The starting design was a helical minibinder of 85 residues, set against a PTS EIIA type-1 domain-containing protein from Lactobacillaceae.

Target sequence: MFGFKKKSAESELKAPAAGKIIELAETKDPVFSTGAMGQGFGLDPTDGTIYAPISGTVSVVADTKHAIGIQTGDGLEVLLHLGIDTVELKGQFFELDVSKGQKVSASDRLGSMDLEQIKSKGYETTIMTVVTNSADKGIEVVPEPGTIEAGQTAAHLNQS

Starting binder sequence: EEEIIEFILDFFRDNDNLEEHLLKLYEKFKERGEDEKARTFSSIIDRLILIVNSGNDGPFRKFLAGFDDEQWRLLAEFVKDFREQ

Predicted complex (target, then binder):
Amino acid sequence: MFGFKKKSAESELKAPAAGKIIELAETKDPVFSTGAMGQGFGLDPTDGTIYAPISGTVSVVADTKHAIGIQTGDGLEVLLHLGIDTVELKGQFFELDVSKGQKVSASDRLGSMDLEQIKSKGYETTIMTVVTNSADKGIEVVPEPGTIEAGQTAAHLNQS
Amino acid sequence: EEEIIEFILDFFRDNDNLEEHLLKLYEKFKERGEDEKARTFSSIIDRLILIVNSGNDGPFRKFLAGFDDEQWRLLAEFVKDFREQ
Repeated sequence: MFGFKKKSAESELKAPAAGKIIELAETKDPVFSTGAMGQGFGLDPTDGTIYAPISGTVSVVADTKHAIGIQTGDGLEVLLHLGIDTVELKGQFFELDVSKGQKVSASDRLGSMDLEQIKSKGYETTIMTVVTNSADKGIEVVPEPGTIEAGQTAAHLNQS
Repeated sequence: EEEIIEFILDFFRDNDNLEEHLLKLYEKFKERGEDEKARTFSSIIDRLILIVNSGNDGPFRKFLAGFDDEQWRLLAEFVKDFREQ
């Protein structure tokens, strides 16, 4: 019975960067770590090139380039937040190659973070990837902790 | 109160330049030496802008429900300062 609508058309989130996948609760962001922004995972990047974690249409591009949102064809809202409190950098050290309304495929390049410069200013570079409407959609995000390359499966999306 | 939450949601929906205003007020707090207040302020407003731009008000309401008195005062100050510009 429960298996009939168990998975959406998109069943995985791909790693948005090379690095280390960690539980969202283990991130140093006091809001994302509580799940208040939705279920997801953290990633401590080793390279600053940022890729789409899922296919969809770009729904959010922050003015200061520290966040990107993607809406999937089945209505999931996936948000990438690049670093912690990095809105304060006023767009410095971020490059975005996409615009609101643009269609992207999983693992397409979205832009970059200058990890060294961001850290030199005293900011954490942890990337939070969340499904902001996970509760409304009944989606569980189950991460695969550990070292990962960009484009490999970072988390599974399960219907709960 | 539901009326206050709906007013704030509409405020964030109806205005395009909120991130610019966020940074302007953030810098004012920094200039006054209020670094911790500045960090708390920018953190909550940034997330509110991002939630509203994602188009889902459920997470918005849940986020606001967790605000303490300081966070509510900072949000009120943001709204007031924007409207008086």

All structures and outcomes described here were computed, and none was measured in an assay.

The binder sat on the target mainly through its second and third helices. Along helix 2, Glu19 lay beside target Asp63, and Glu27 paired with target Lys90. Along helix 3, Arg39 formed salt bridges with target Asp85 and Glu88, Asp46 hydrogen-bonded to target His66 and His81, and Arg47 lay across target Val31, Phe32 and Met37 to reach Asp29. Each trial made replacements in the best binder so far, called the reference.

The first trial changed Leu23 to Phe and Ser54 to Arg, which according to the model greatly decreased binding. Phe23 kept leucine's contact with target Lys90 but traded Val87 for Thr64, and binder Glu19 lost its hydrogen bonds to the target backbone. Arg54 found no steady partner. The bulkier ring may have disturbed helix 2, although the two replacements were not tested separately.

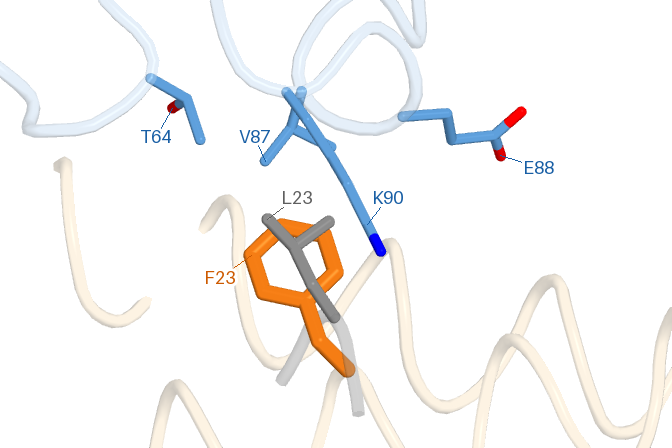
Leu23 to Phe, with the old side chain gray, the new one orange, and target Thr64, Val87, Glu88 and Lys90 blue. Dashes in these pictures mark polar contacts in a single prediction; some don't hold up in repeat predictions, and the text doesn't count them.

The second trial, Ile51 to Leu, was a probable improvement in predicted binding. Isoleucine had rested against target Met37, and leucine reached Thr132 as well. The two side chains are equal in size, so moving the branch farther from the backbone presumably gave a better fit. This variant became the reference.

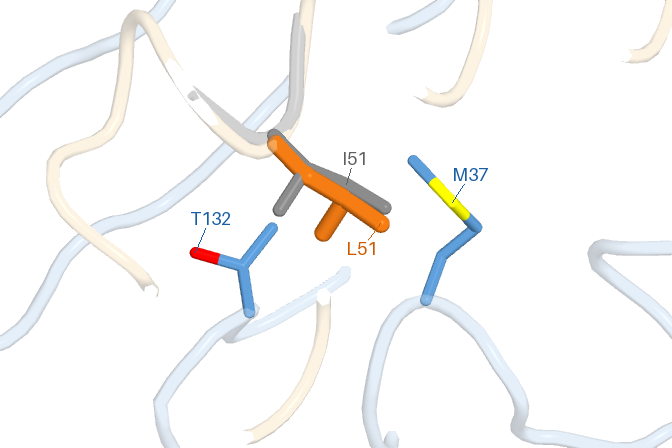
Ile51 to Leu, with target Met37 and Thr132.

In the third trial, Glu27 to Gln with Asp46 to Thr was a large step backward in modelled binding. Neutral Gln27 lost the salt bridge to target Lys90. Thr46 made neither of aspartate's hydrogen bonds to target His66 and His81, and binder Arg39 also let go of target Glu88. Polar anchors had gone from both helices, so either replacement could have been responsible.

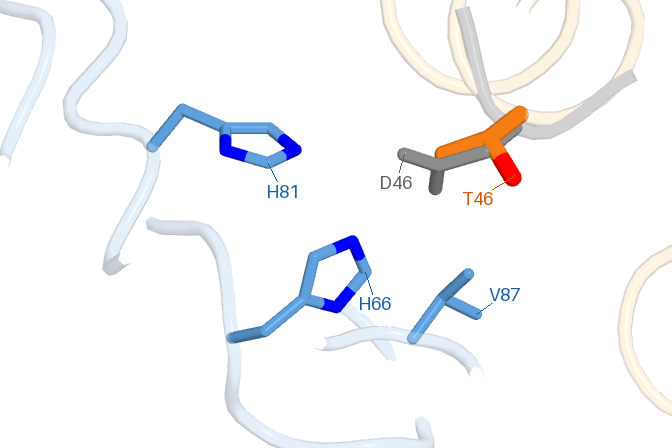
Asp46 to Thr, with target His66, His81 and Val87.

The fourth trial combined Arg39 to Lys with Asn56 to Gln, and the computed effect was inconsequential. Lysine preserved the positive charge and both salt bridges to target Asp85 and Glu88. Gln56, in a loop, gave up a hydrogen bond to target Thr132 but lay against both Thr132 and Asn133. The reference was unchanged.

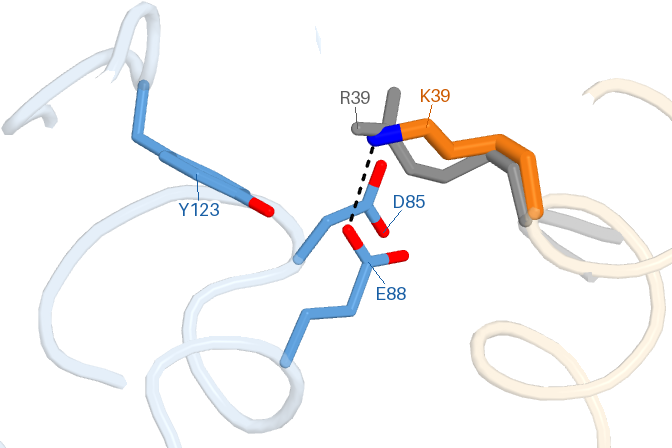
Arg39 to Lys, with target Asp85, Glu88 and Tyr123.

When Glu19 to Tyr and Phe63 to Leu were applied in the fifth trial, binding was expected to strengthen. Glu19 had made hydrogen bonds, but it also held a negative charge beside target Asp63. Tyrosine removed that charge and spread against target Ala62, Asp63, His66 and Val87, while binder Leu22 gained contact with Val87. Leu63, in helix 4, only grazed target Val31, where phenylalanine had packed. Position 19 thus seemed the likelier source of the gain, though it was not isolated. Both replacements were carried forward.

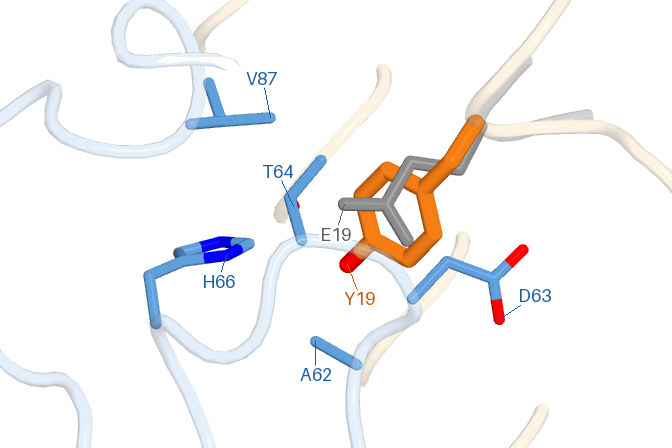
Glu19 to Tyr, with target Ala62, Asp63, Thr64, His66 and Val87.

The sixth trial changed Arg83 to Glu, which sharply decreased binding in the model. Arg83, in helix 5, had no lasting contact with the target, and the variant could not be placed with confidence. The contacts did not explain this result.

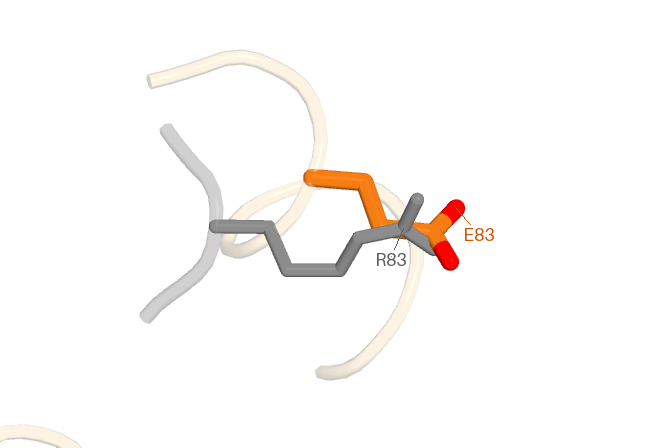
Arg83 to Glu, with no target residue near enough to be drawn.

The seventh trial, Glu27 to Tyr with Asn56 to Ser, was a probable severe impairment of predicted binding. In the reference, Glu27 paired with target Lys90, while Asn56 touched target Glu77 and hydrogen-bonded to Thr132. Tyrosine lacks the charge and serine has less reach, but no reliable pose emerged to show what became of these contacts.

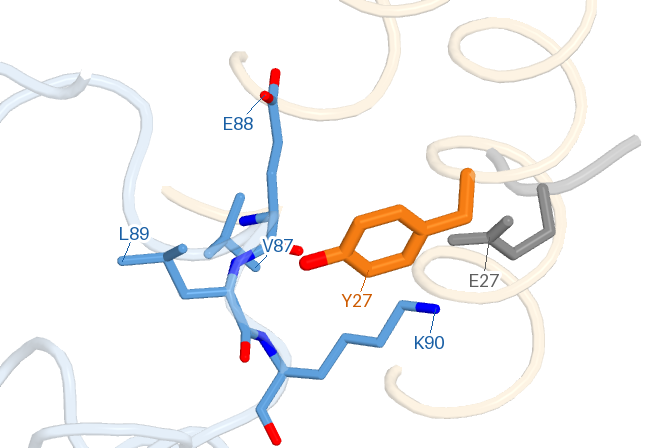
Glu27 to Tyr, laid onto the reference pose, with target Val87, Glu88, Leu89 and Lys90.

In the eighth trial, Ser43 to His was a step backward in modelled binding. The small serine in helix 3 had only brushed target Asp85. Histidine hydrogen-bonded to it and touched target Pro30 and Val31, but binder Arg39 lost its packing against Asp85. The ring may have crowded the site at a cost that its new contacts did not repay.

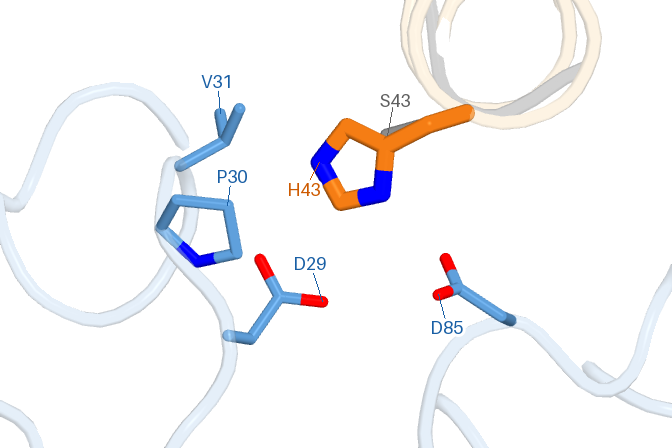
Ser43 to His, with target Asp29, Pro30, Val31 and Asp85.

The ninth trial tested Asn56 to Gln alone, and the computed verdict was neutral. The longer amide exchanged contact with target Glu77 and a hydrogen bond to Thr132 for packing against Thr132 and Asn133. The exchange appeared to be even, and it was not adopted.

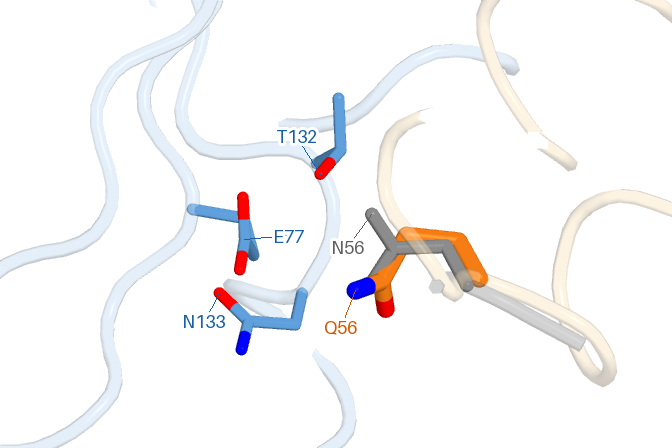
Asn56 to Gln, with target Glu77, Thr132 and Asn133.

When the tenth trial applied Ser42 to Ala, Arg47 to Lys and Asn56 to Gln, binding was predicted to strengthen. Ala42 lost serine's hydrogen bond to target Glu88. Lys47, like arginine, laid its hydrocarbon stem across target Val31, Phe32 and Met37 and paired its charge with Asp29. Gln56 behaved as before, and its neutrality alone pointed to the other replacements or to the combination. The contacts showed no clear reason for the gain, although alanine's preference for helices may have helped. All three entered the reference.

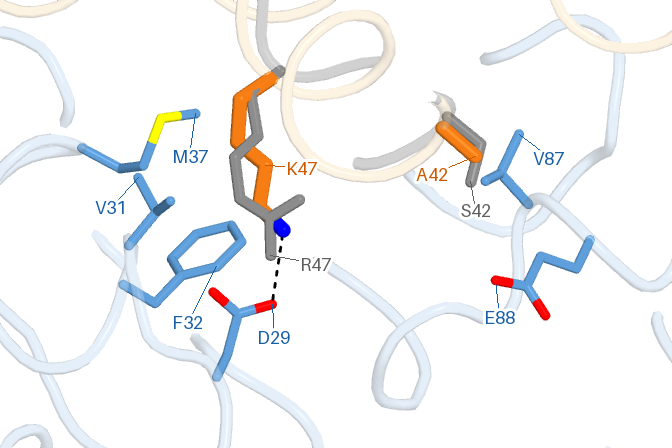
Arg47 to Lys and Ser42 to Ala, with target Asp29, Val31, Phe32, Met37, Val87 and Glu88.

The eleventh trial changed Tyr26 to Phe and Asp46 to Asn, which according to the model left binding about the same. Phe26, in helix 2, still lay against target Glu88 but lacked the hydroxyl that had bonded to it. Asn46 kept the hydrogen bonds to target His66 and His81, suggesting that shape and hydrogen bonding mattered more there than charge. Neither replacement was kept.

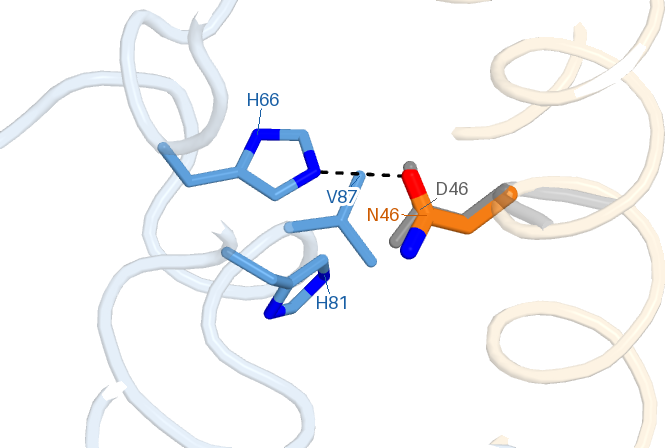
Asp46 to Asn, with target His66, His81 and Val87.

The twelfth trial, Glu27 to Asp, probably made no difference to predicted binding. The shorter acid no longer packed against target Lys90 but retained the salt bridge, which was apparently enough. Glu27 stayed in the reference.

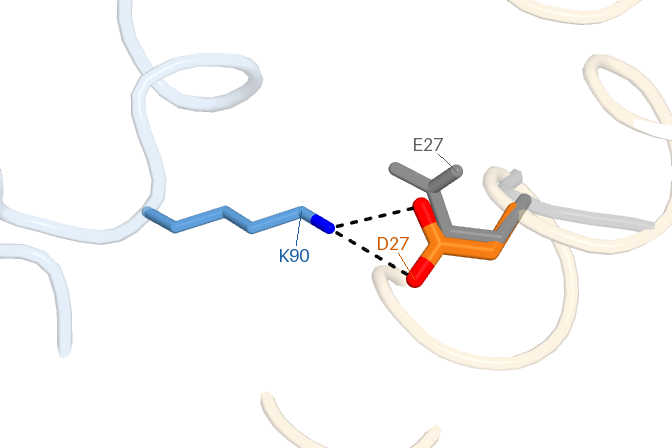
Glu27 to Asp, with target Lys90.

In the thirteenth trial, Tyr19 to Val with Ala42 to Glu was a setback in modelled binding. Valine only skimmed target Thr64 and Val87, giving up the ring's broad contact. Glu42 placed a negative charge beside target Asp85 and Glu88, and binder Arg39 lost its salt bridge to the latter. Lost packing and charge repulsion were both plausible causes.

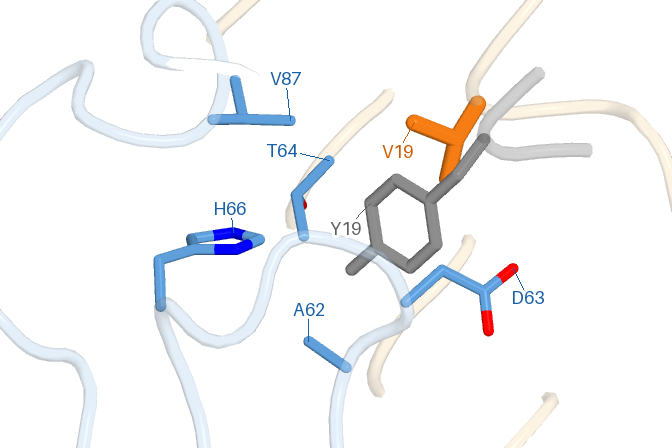
Tyr19 to Val, with target Ala62, Asp63, Thr64, His66 and Val87.

The fourteenth trial combined Asp16 to Glu, Arg39 to Thr and Pro59 to Glu, and the computed effect was negligible. Glu16 lost a marginal contact with target Asp63, and Glu59 sat near the like charge of target Asp136. Thr39 replaced two salt bridges with a hydrogen bond to target Glu88, hinting that those bridges were dispensable. The reference stood.

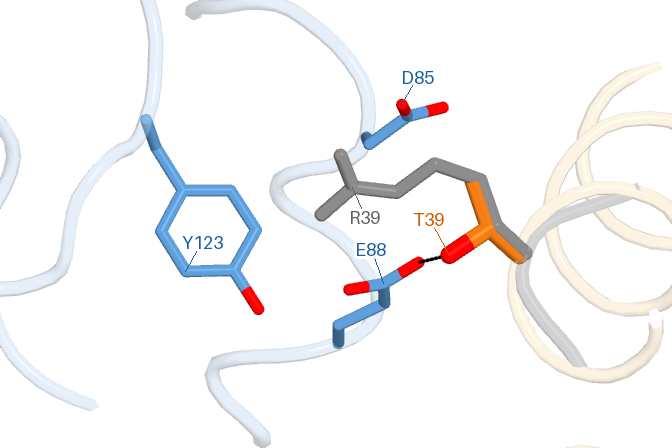
Arg39 to Thr, with target Asp85, Glu88 and Tyr123.

When the fifteenth trial applied Tyr19 to Gln, His21 to Gln and Tyr26 to Phe, binding was expected to weaken greatly. Gln19 hydrogen-bonded to target Thr64 and still touched Val87, but no longer covered Ala62, Asp63 or His66. Position 21 made no steady contact before or after. Phe26 again lost the bond to target Glu88, a loss tolerated earlier, so suspicion fell mainly on removing the ring at position 19.

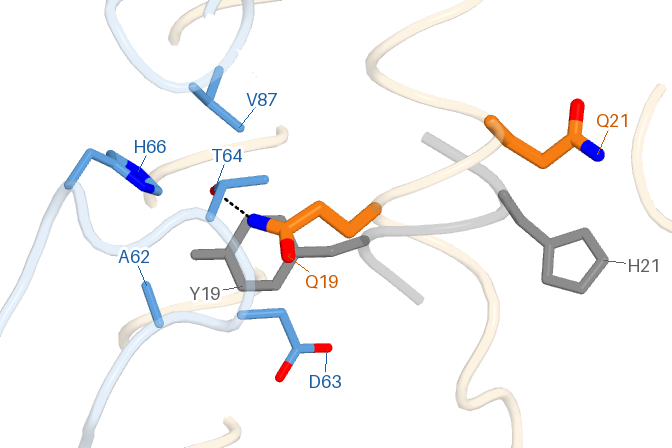
Tyr19 to Gln and His21 to Gln, with target Ala62, Asp63, Thr64, His66 and Val87.

The sixteenth trial changed Leu22 to Asp, Asp46 to Glu and Lys47 to Arg, which steeply decreased binding in the model. Asp22 abandoned leucine's hydrophobic contact with target Val87. Glu46 still bonded to target His66 and His81, and Arg47 kept the salt bridge to target Asp29 while trading Val31 for His81. The new charge at position 22 or the longer side chains on helix 3 may have unsettled the fit, but their effects could not be separated.

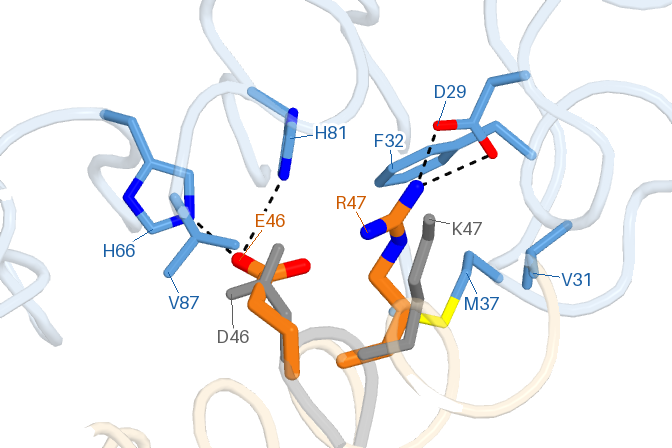
Lys47 to Arg and Asp46 to Glu, with target Asp29, Val31, Phe32, Met37, His66, His81 and Val87.

The seventeenth trial, Tyr26 to His, was a probable draw in predicted binding. The smaller ring stayed against target Glu88 without the hydrogen bond. Binder Arg39 also lost both salt bridges, again suggesting that they contributed little. Tyr26 was retained.

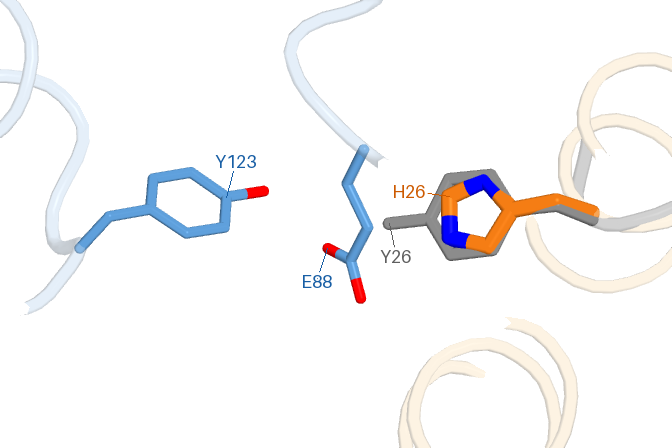
Tyr26 to His, with target Glu88 and Tyr123.

In the eighteenth trial, Arg39 to His was neither a gain nor a loss in modelled binding. Histidine made hydrogen bonds to target Asp85 and Glu88 in place of the salt bridges. Made alone, this replacement was the clearest sign that a polar partner sufficed for these acids. It was not carried forward.

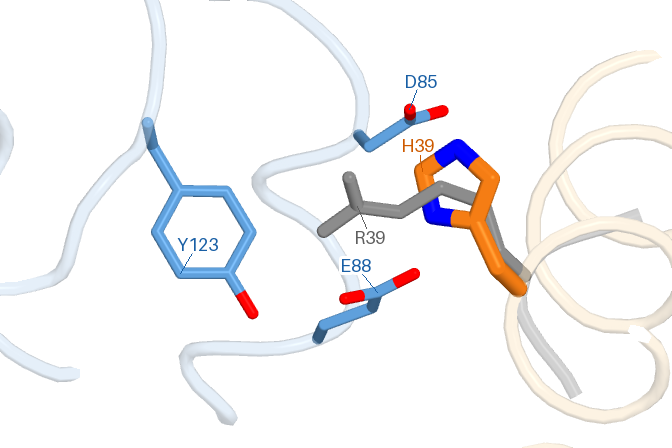
Arg39 to His, with target Asp85, Glu88 and Tyr123.

The best design overall was that of the tenth trial, carrying Glu19 to Tyr, Ser42 to Ala, Arg47 to Lys, Ile51 to Leu, Asn56 to Gln and Phe63 to Leu. It was predicted to bind far better than the starting design, and its interface was modelled with confidence.

Final binder sequence: EEEIIEFILDFFRDNDNLYEHLLKLYEKFKERGEDEKARTFASIIDKLILLVNSGQDGPFRKLLAGFDDEQWRLLAEFVKDFREQ

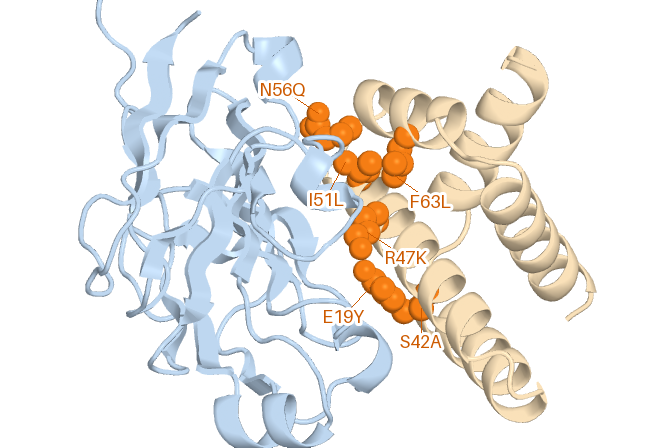
The final complex, with the target pale blue, the binder pale orange and the side chains that differ from the start as orange spheres.

Against this target, the predictions favored an interface carried by two binder helices. On helix 3, they favored Asp or Asn at position 46 to bond with target His66 and His81, a long positive side chain at 47 (lysine in the best design) to cross the hydrophobic patch to target Asp29, and leucine at 51 against target Met37 and Thr132. On helix 2, they favored tyrosine at 19 over the target loop around Asp63, leucine at 22 and 23, and an acid at 27 facing target Lys90. Most of these preferences were inferred from combined replacements, and only the gain from Leu51 was isolated. Position 26 accepted other rings, 39 several polar side chains, and 56 either amide. The predictions disfavored histidine at 43 and glutamate at the distant position 83, as well as variants that put an acid at 22 or 42, or threonine or glutamate at 46.